# Reviewing a minibinder against an alphaproteobacterial N-acetyltransferase

Target N-acetyltransferase: MVFGDRDAGGGSVTSLTIERLGKDLTALEDALLAAQLPIDDLQEPDRLFFRFKEDADLVAFAGLEGRGPNRLIRSIVVVEERRNSGLGRDIISSLETLAHDIGVSTLHLLTTDAAPFFARLGYAVCDRAAAPAAIAMSREFAGLCPASAIYMVKELRR

Starting binder, 64 residues: METIAKRFRKFLREKGYNSPFILIRDEDAKKPEDYKAIPKNLSPEESEIFYRLWREFIEEAKRQ

Predicted starting complex, target first:
């Protein structure tokens, strides 16, 4: 995940457009590679990827992995020009809104350096041993993310 | 050409609302009716108003 240190401190943006990506993931792959993030499993099943736009301007990519009420947030990249501009909170809030709309009750993530950002957004550090089987079996838990990555969880309420 | 997000924001403001929302679509969808609008952090009463205004906006957009 790639955010600037100030991305959690921004005010609310009134709207973002979220575009679900189809089969051509070239733009996402380019953004992930430039951020030195993994691209090896993007075409595997049970993955949803999105671009986020402020009007016509691309501001971020993000993904959800899994089926059912527990989903893993993954592959978040804010475009370099928009890092540290306060968009991180709005991107995650918008992703949470979308996830809730499709039936997600709990969001999960692994992060090496964004735990304070997610903590400010209501995510709590959780023991990996407590992860649901669907999350624990993910490529991220198996080794795609470093063993030092912090596991965090948020229950969505509406 | 204005985005659907700007057009709907203007429509809301003309009706006296500044409701936060997201728009969702598949990347290859083009028509206003292919978008889904979801209000952010609104009460049930405010959400009902939001969805009514979204439907009105879409109906007007279809006639254009």
């Amino acid at each position: 995940m790639v955010f600037g240190d100030r991305d959690a401190g921004g005010g609310s943006v009134t709207s973002l457009t979220i575009e679900r990506l189809g089969k051509d993931l070239t733009a996402l792959e380019d953004a992930l590679l430039a951020a030195q993030l993994p691209i090896d499993d993007l075409q595997e099943p049970d993955r949803l990827f999105f671009r986020f736009k402020e009007d016509a301007d691309l501001v971020a990519f993000a993904g959800l992995e899994g089926r059912g009420p527990n989903r893993l947030i993954r592959s978040i990249v804010v475009v370099e020009e928009r890092r540290n501009s306060g968009l991180g909170r709005d991107i995650i809030s918008s992703l949470e809104t979308l996830a809730h709309d499709i039936g997600v009750s709990t969001l999960h993530l692994l992060t090496t350096d964004a735990a304070p950002f997610f903590a400010r957004l209501g995510y709590a550090v959780c023991d990996r041993a407590a992860a649901p089987a669907a999350i624990a079996m993910s490529r991220e838990f198996a080794g795609l993310c470093p063993a030092s990555a912090i596991y965090m969880v948020k229950e969505l309420r509406r | 050409m204005e985005t659907i997000a700007k057009r709907f924001r203007k429509f809301l403001r003309e009706k006296g609302y500044n409701s936060p929302f997201i728009l969702i679509r598949d990347e290859d969808a083009k028509k206003p009716e292919d978008y889904k609008a979801i209000p952010k952090n609104l009460s049930p009463e405010e959400s009902e108003i939001f969805y009514r205004l979204w439907r009105e906006f879409i109906e007007e957009a279809k006639r254009q």

The site combines a target strand (L16 to R20), a helix face (D90 to D101) and nearby loops. The binder's first strand pairs with the target strand, both binder strands reach the helix, and the binder's N-terminal end meets target D55 and A56.

All structures here are modeled, so read every effect on binding as a prediction. Each round swaps binder residues in the baseline, the best design so far.

## Round 1: F21->N and L23->F

Binder F21 rests on target S15, while L23 lies against T17 and makes backbone hydrogen bonds with L16 and I18. The pair is predicted to be severely damaging. No reliable binding mode emerges, perhaps because strand pairing is disturbed, though neither swap can be singled out.

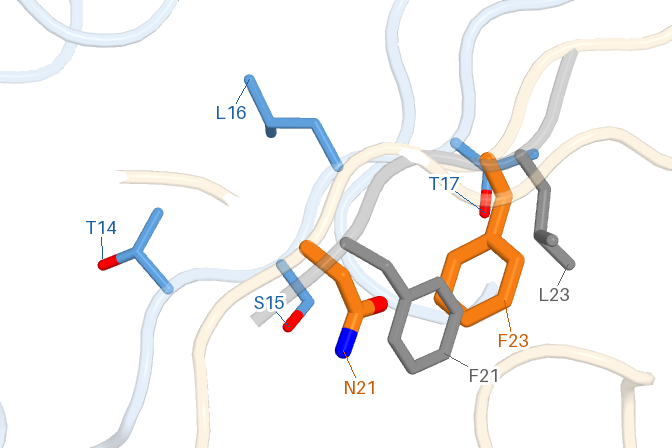
F21->N and L23->F near target S15, L16 and T17, with old side chains gray, new ones orange and target residues blue. Dashes in these pictures mark polar contacts in a single prediction; the text goes by what most predictions agree on, which may be fewer bonds.

## Round 2: R25->F and E27->G

Binder R25 and E27 form salt bridges with target E19 and R51, and E27 also holds R20, L21 and G22. These swaps are predicted to destabilize the complex greatly. F25 keeps the backbone pairing, but G27 only grazes the target and both bridges vanish, a likely source of the cost.

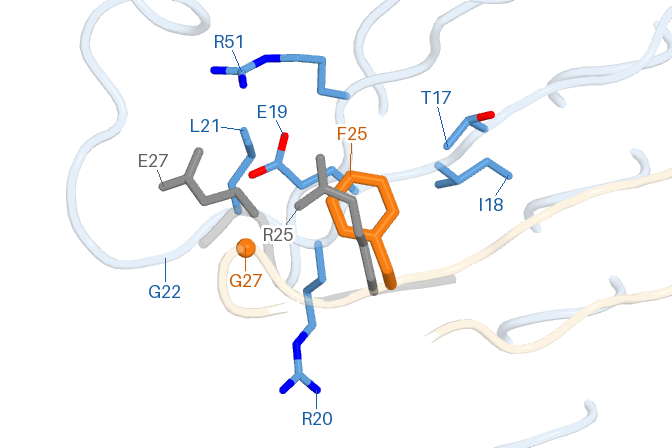
R25->F and E27->G with target T17 to G22 and R51.

## Round 3: A5->W and Y35->F

Both binder residues skim target T17, and A5 also brushes D55. The swaps are predicted to be tolerated, with no clear gain. W5 reaches target V13 and S15 while binder F21 loses S15, so one contact may simply replace another. The baseline stays.

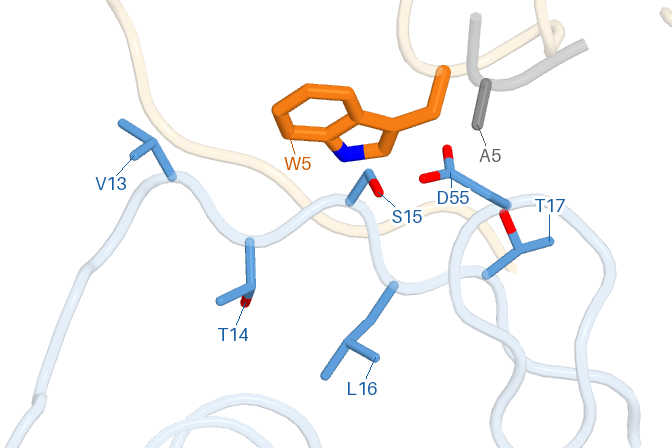
A5->W beside target V13, S15, T17 and D55.

## Round 4: D26->Q and K36->N

Binder D26 hardly meets target R20, whereas K36 forms a salt bridge with D101. Together the swaps are predicted to be very harmful. Neither new residue holds the target, and binder E27 loses L21 and G22. The missing bridge is a plausible cause, but D26 may also support the neighboring loop.

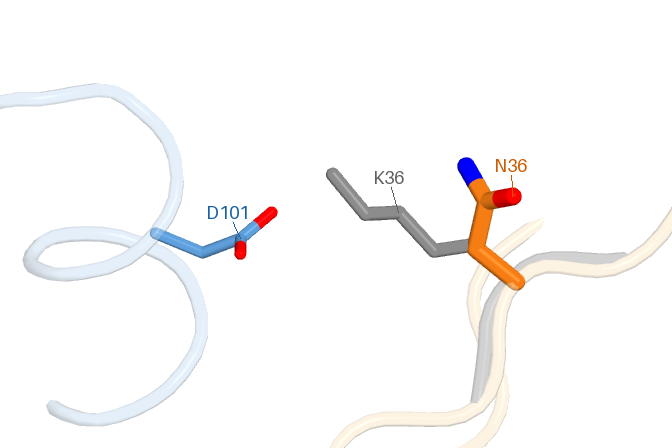
K36->N opposite target D101.

## Round 5: K40->Y

Binder K40 hydrogen-bonds to target S93. Tyrosine here is predicted to be damaging. It lies against S93 and bonds to D90, but binder I22 loses target L98, suggesting that the ring shifts the packing along the helix.

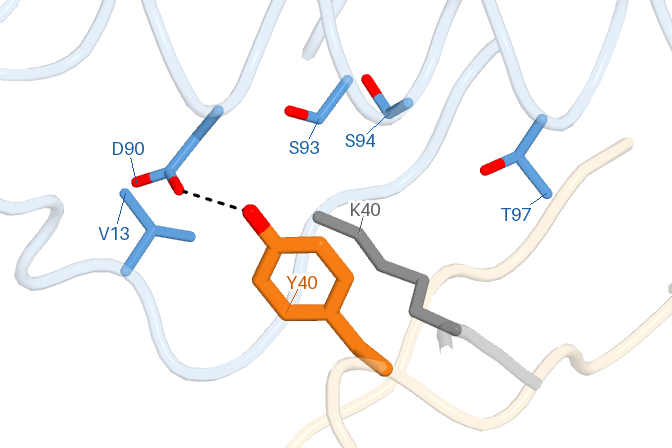
K40->Y near target D90, S93, S94 and T97.

## Round 6: I22->Y

Binder I22 nestles against S94, T97 and L98 on the target helix. The swap is predicted to destabilize the complex sharply. Y22 keeps S94 but trades T97 and L98 for L16 and I18. The ring probably fits the helix face poorly.

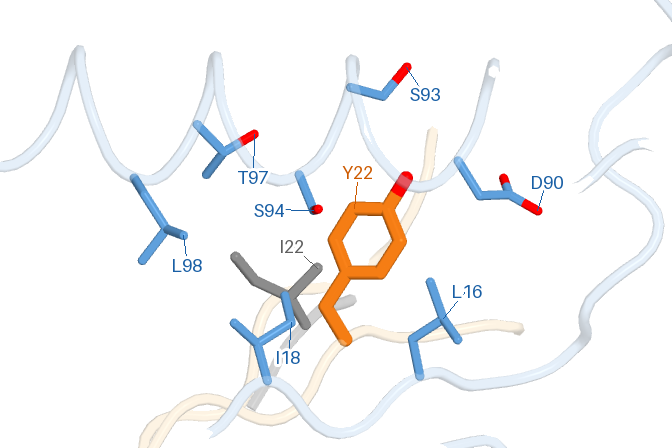
I22->Y among target L16, I18, S94, T97 and L98.

## Round 7: K36->R and K40->E

These binder lysines engage target D101 and S93, respectively. The combination is predicted to be harmful. R36 preserves the salt bridge, and E40 moves to T97. A new negative charge near target D90 and D101 may be unfavorable, although arginine could share the blame.

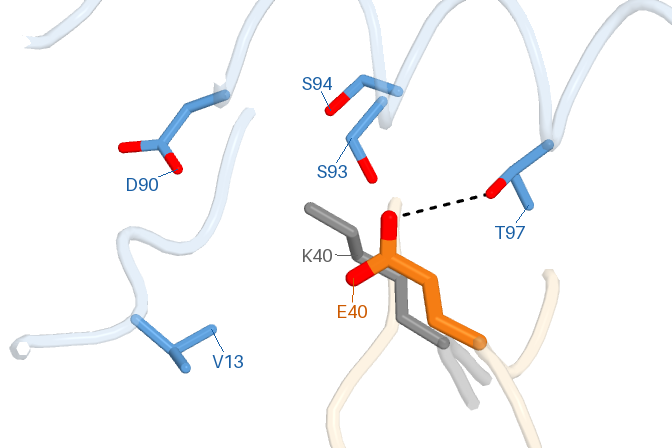
K40->E near target D90, S93 and T97.

## Round 8: I38->L

Binder I38 sits against target T97 and D101. Leucine is predicted to be advantageous and enters the baseline. It touches the same residues, while binder R9 gains a hydrogen bond to target S15 and K6 leaves D55. Its different branching may fit the helix better, but the contacts do not settle this.

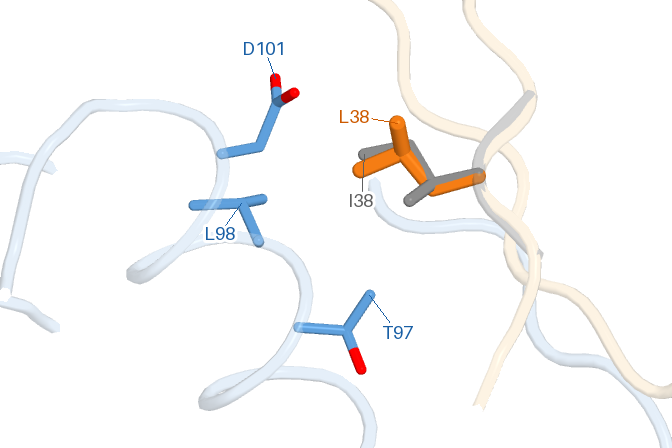
I38->L against target T97, L98 and D101.

## Round 9: I24->V and K40->L

Binder I24 touches target L98, and K40 now bonds to both S93 and S94. The swaps are predicted to be harmless but offer no clear benefit, so neither is kept. V24 retains L98 and L40 settles on T97, suggesting that nonpolar contact can replace the lysine's hydrogen bonds.

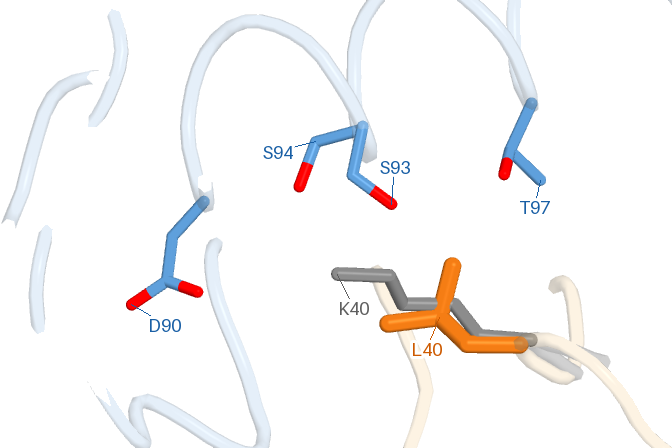
K40->L beside target S93, S94 and T97.

## Round 10: I22->L

Binder I22 still contacts target S94, T97 and L98. Even this conservative swap is predicted to be damaging. Like tyrosine, leucine picks up L16 and I18 and loses L98. Isoleucine's shape, and its preference for strands, probably matter beyond hydrophobicity alone.

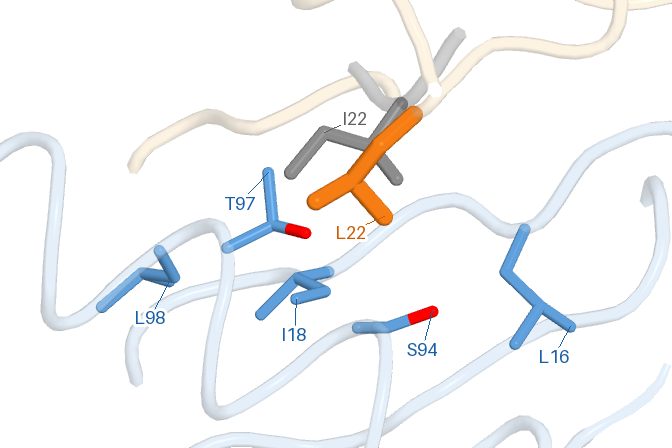
I22->L among target L16, I18, S94, T97 and L98.

## Round 11: P20->W

Binder P20, in the loop before the first strand, has no lasting target contact. Tryptophan is predicted to be highly damaging. The variant cannot be placed reliably on the target, possibly because proline shapes the entry to the strand.

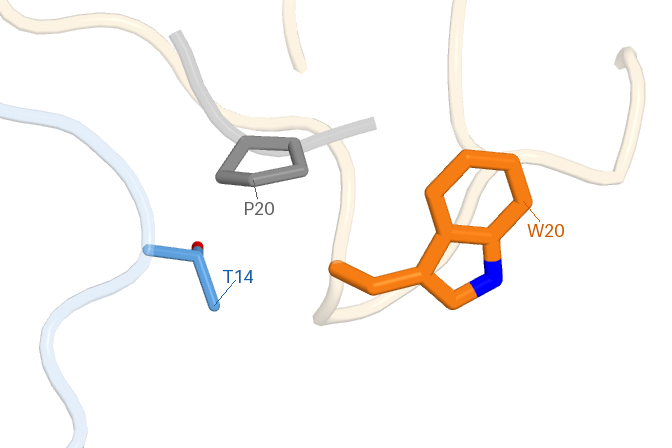
P20->W near target T14, overlaid on the baseline's pose.

## Round 12: T3->H and F21->T

Binder T3 bonds to target D55 and touches A56, while F21 covers S15. The pair is predicted to destabilize the complex substantially. T21 makes backbone hydrogen bonds with S15 and L16, but H3 disengages and binder R9 loses S15. Losing either the threonine anchor or the aromatic ring could be responsible.

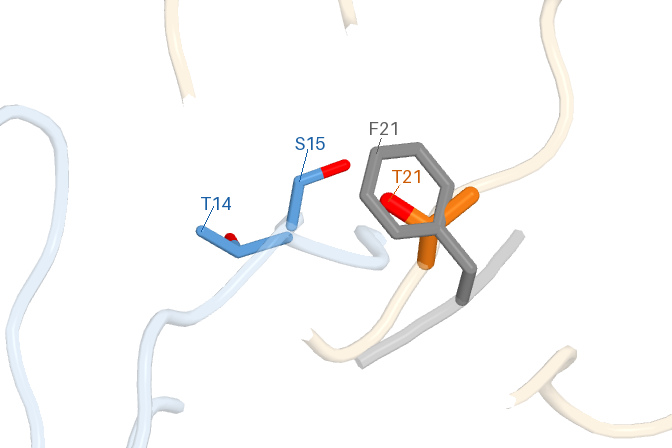
F21->T beside target T14 and S15.

## Round 13: A5->S and R13->E

Binder A5 lightly brushes target S15, T17 and D55, and R13 has no regular partner. These swaps are predicted to stabilize the complex, and both join the baseline. S5 adds a hydrogen bond to S15, while E13 stays clear of the target. The new bond may help, but so might the altered charge on the binder's helix.

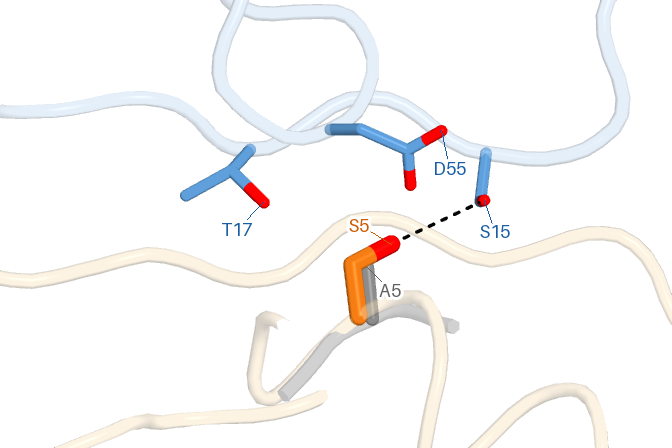
A5->S near target S15, T17 and D55.

## Round 14: P20->Q

Binder P20 just grazes target T14. Glutamine is predicted to be harmful, although it gains contact with target V13. With two unlike replacements faring poorly, proline's constrained backbone seems the important feature.

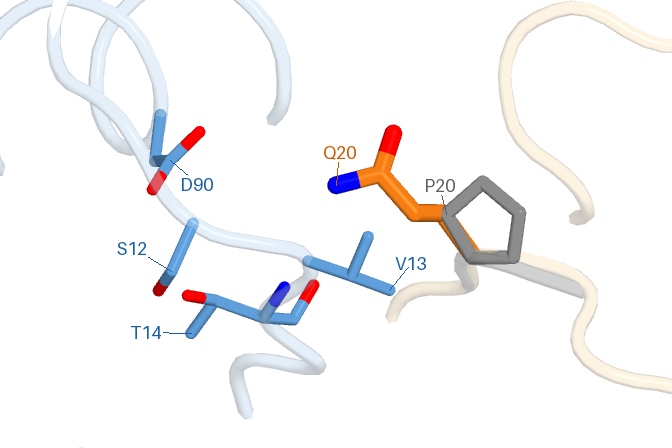
P20->Q near target S12, V13 and T14.

## Round 15: S5->N and E27->Y

Binder S5 bonds to target S15, while E27 engages R20, L21, G22 and R51. The predicted effect is strongly damaging. N5 bonds to S15 and T17, and Y27 still touches R20 to G22, but the R51 salt bridge and G22 hydrogen bond disappear. Round 2 shares those losses, which points toward the glutamate without isolating it.

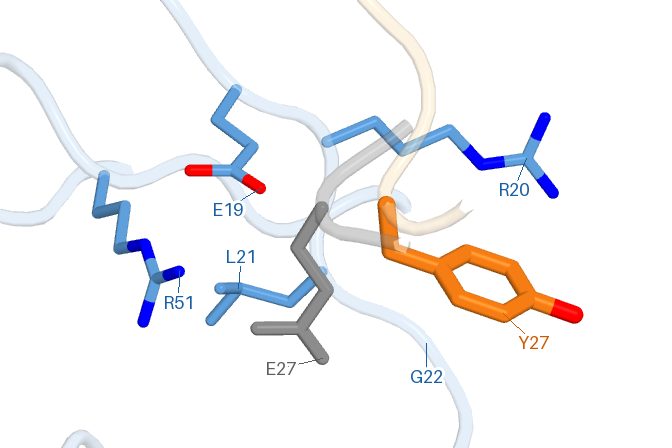
E27->Y beside target R20, L21, G22 and R51.

## Round 16: I24->V and R25->K

Binder I24 meets target L98. R25 pairs with the target strand and bridges to E19, but lies close to the positive K53. The swaps are predicted to be helpful, and both enter the baseline. V24 and K25 keep the favorable contacts, without the close approach to K53. Reduced repulsion may explain the gain, though valine could contribute.

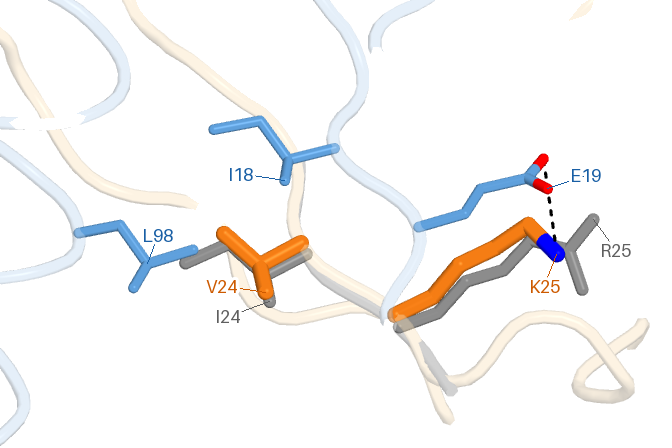
I24->V and R25->K with target I18, E19 and L98.

## Round 17: F21->A and I22->E

Binder F21 contacts target S15, and I22 contacts S94, T97 and L98. This pair is predicted to be extremely harmful, leaving no dependable model of the complex. Removing the ring and putting a charge beside L98 could each undermine the interface.

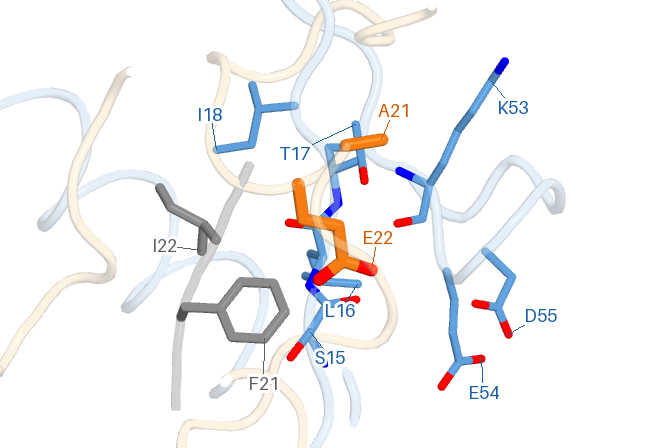
F21->A and I22->E overlaid on the baseline's pose, with target S15 to I18 and K53 to D55.

## Round 18: S5->A and A29->G

In this baseline, binder S5 only skims target S15 and T17, and A29 has no consistent contact. The swaps are predicted to be tolerated, without clear improvement, and are not kept. A5 skims the same residues and G29 stays unengaged, which casts doubt on the serine hydrogen bond as the explanation for round 13.

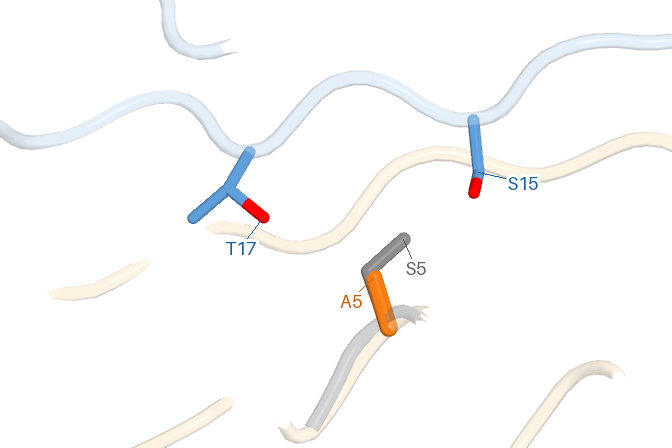
S5->A beside target S15 and T17.

## The resulting design

The best design comes from round 16 and carries A5->S, R13->E, I24->V, R25->K and I38->L. It is predicted to be far better than the start, with a confidently modeled interface.

Final binder: METISKRFRKFLEEKGYNSPFILVKDEDAKKPEDYKALPKNLSPEESEIFYRLWREFIEEAKRQ

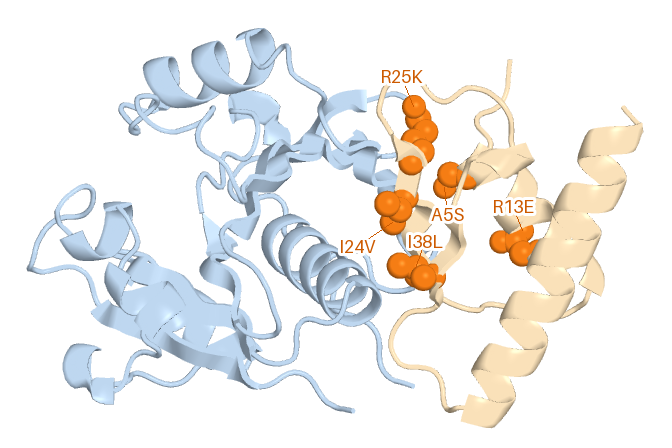
The final complex, with the target pale blue, the binder pale orange and side chains that differ from the start as orange spheres.

## What this target wants

The predictions favor a binder strand whose positions 23 and 25, followed by 27, pair with the backbone of target L16, I18 and R20. Against the target helix they favor aliphatic side chains: isoleucine at binder 22, valine or isoleucine at 24, and leucine at 38.

Complementary charges surround this core, with binder K25 facing target E19, E27 facing R51, and K36 facing D101. The favored designs also keep P20 ahead of the strand, F21 on target S15 and T3 by target D55. Apart from P20, the support for these choices comes from paired swaps. Binder position 5 appears permissive, and 40 seems to accept leucine as well as lysine.

The predictions argue against replacing binder P20 or I22, dropping the salt bridges, or putting tyrosine, and possibly glutamate, at 40. Extra contacts alone are a poor guide, since several variants gain them and are still predicted to be damaging.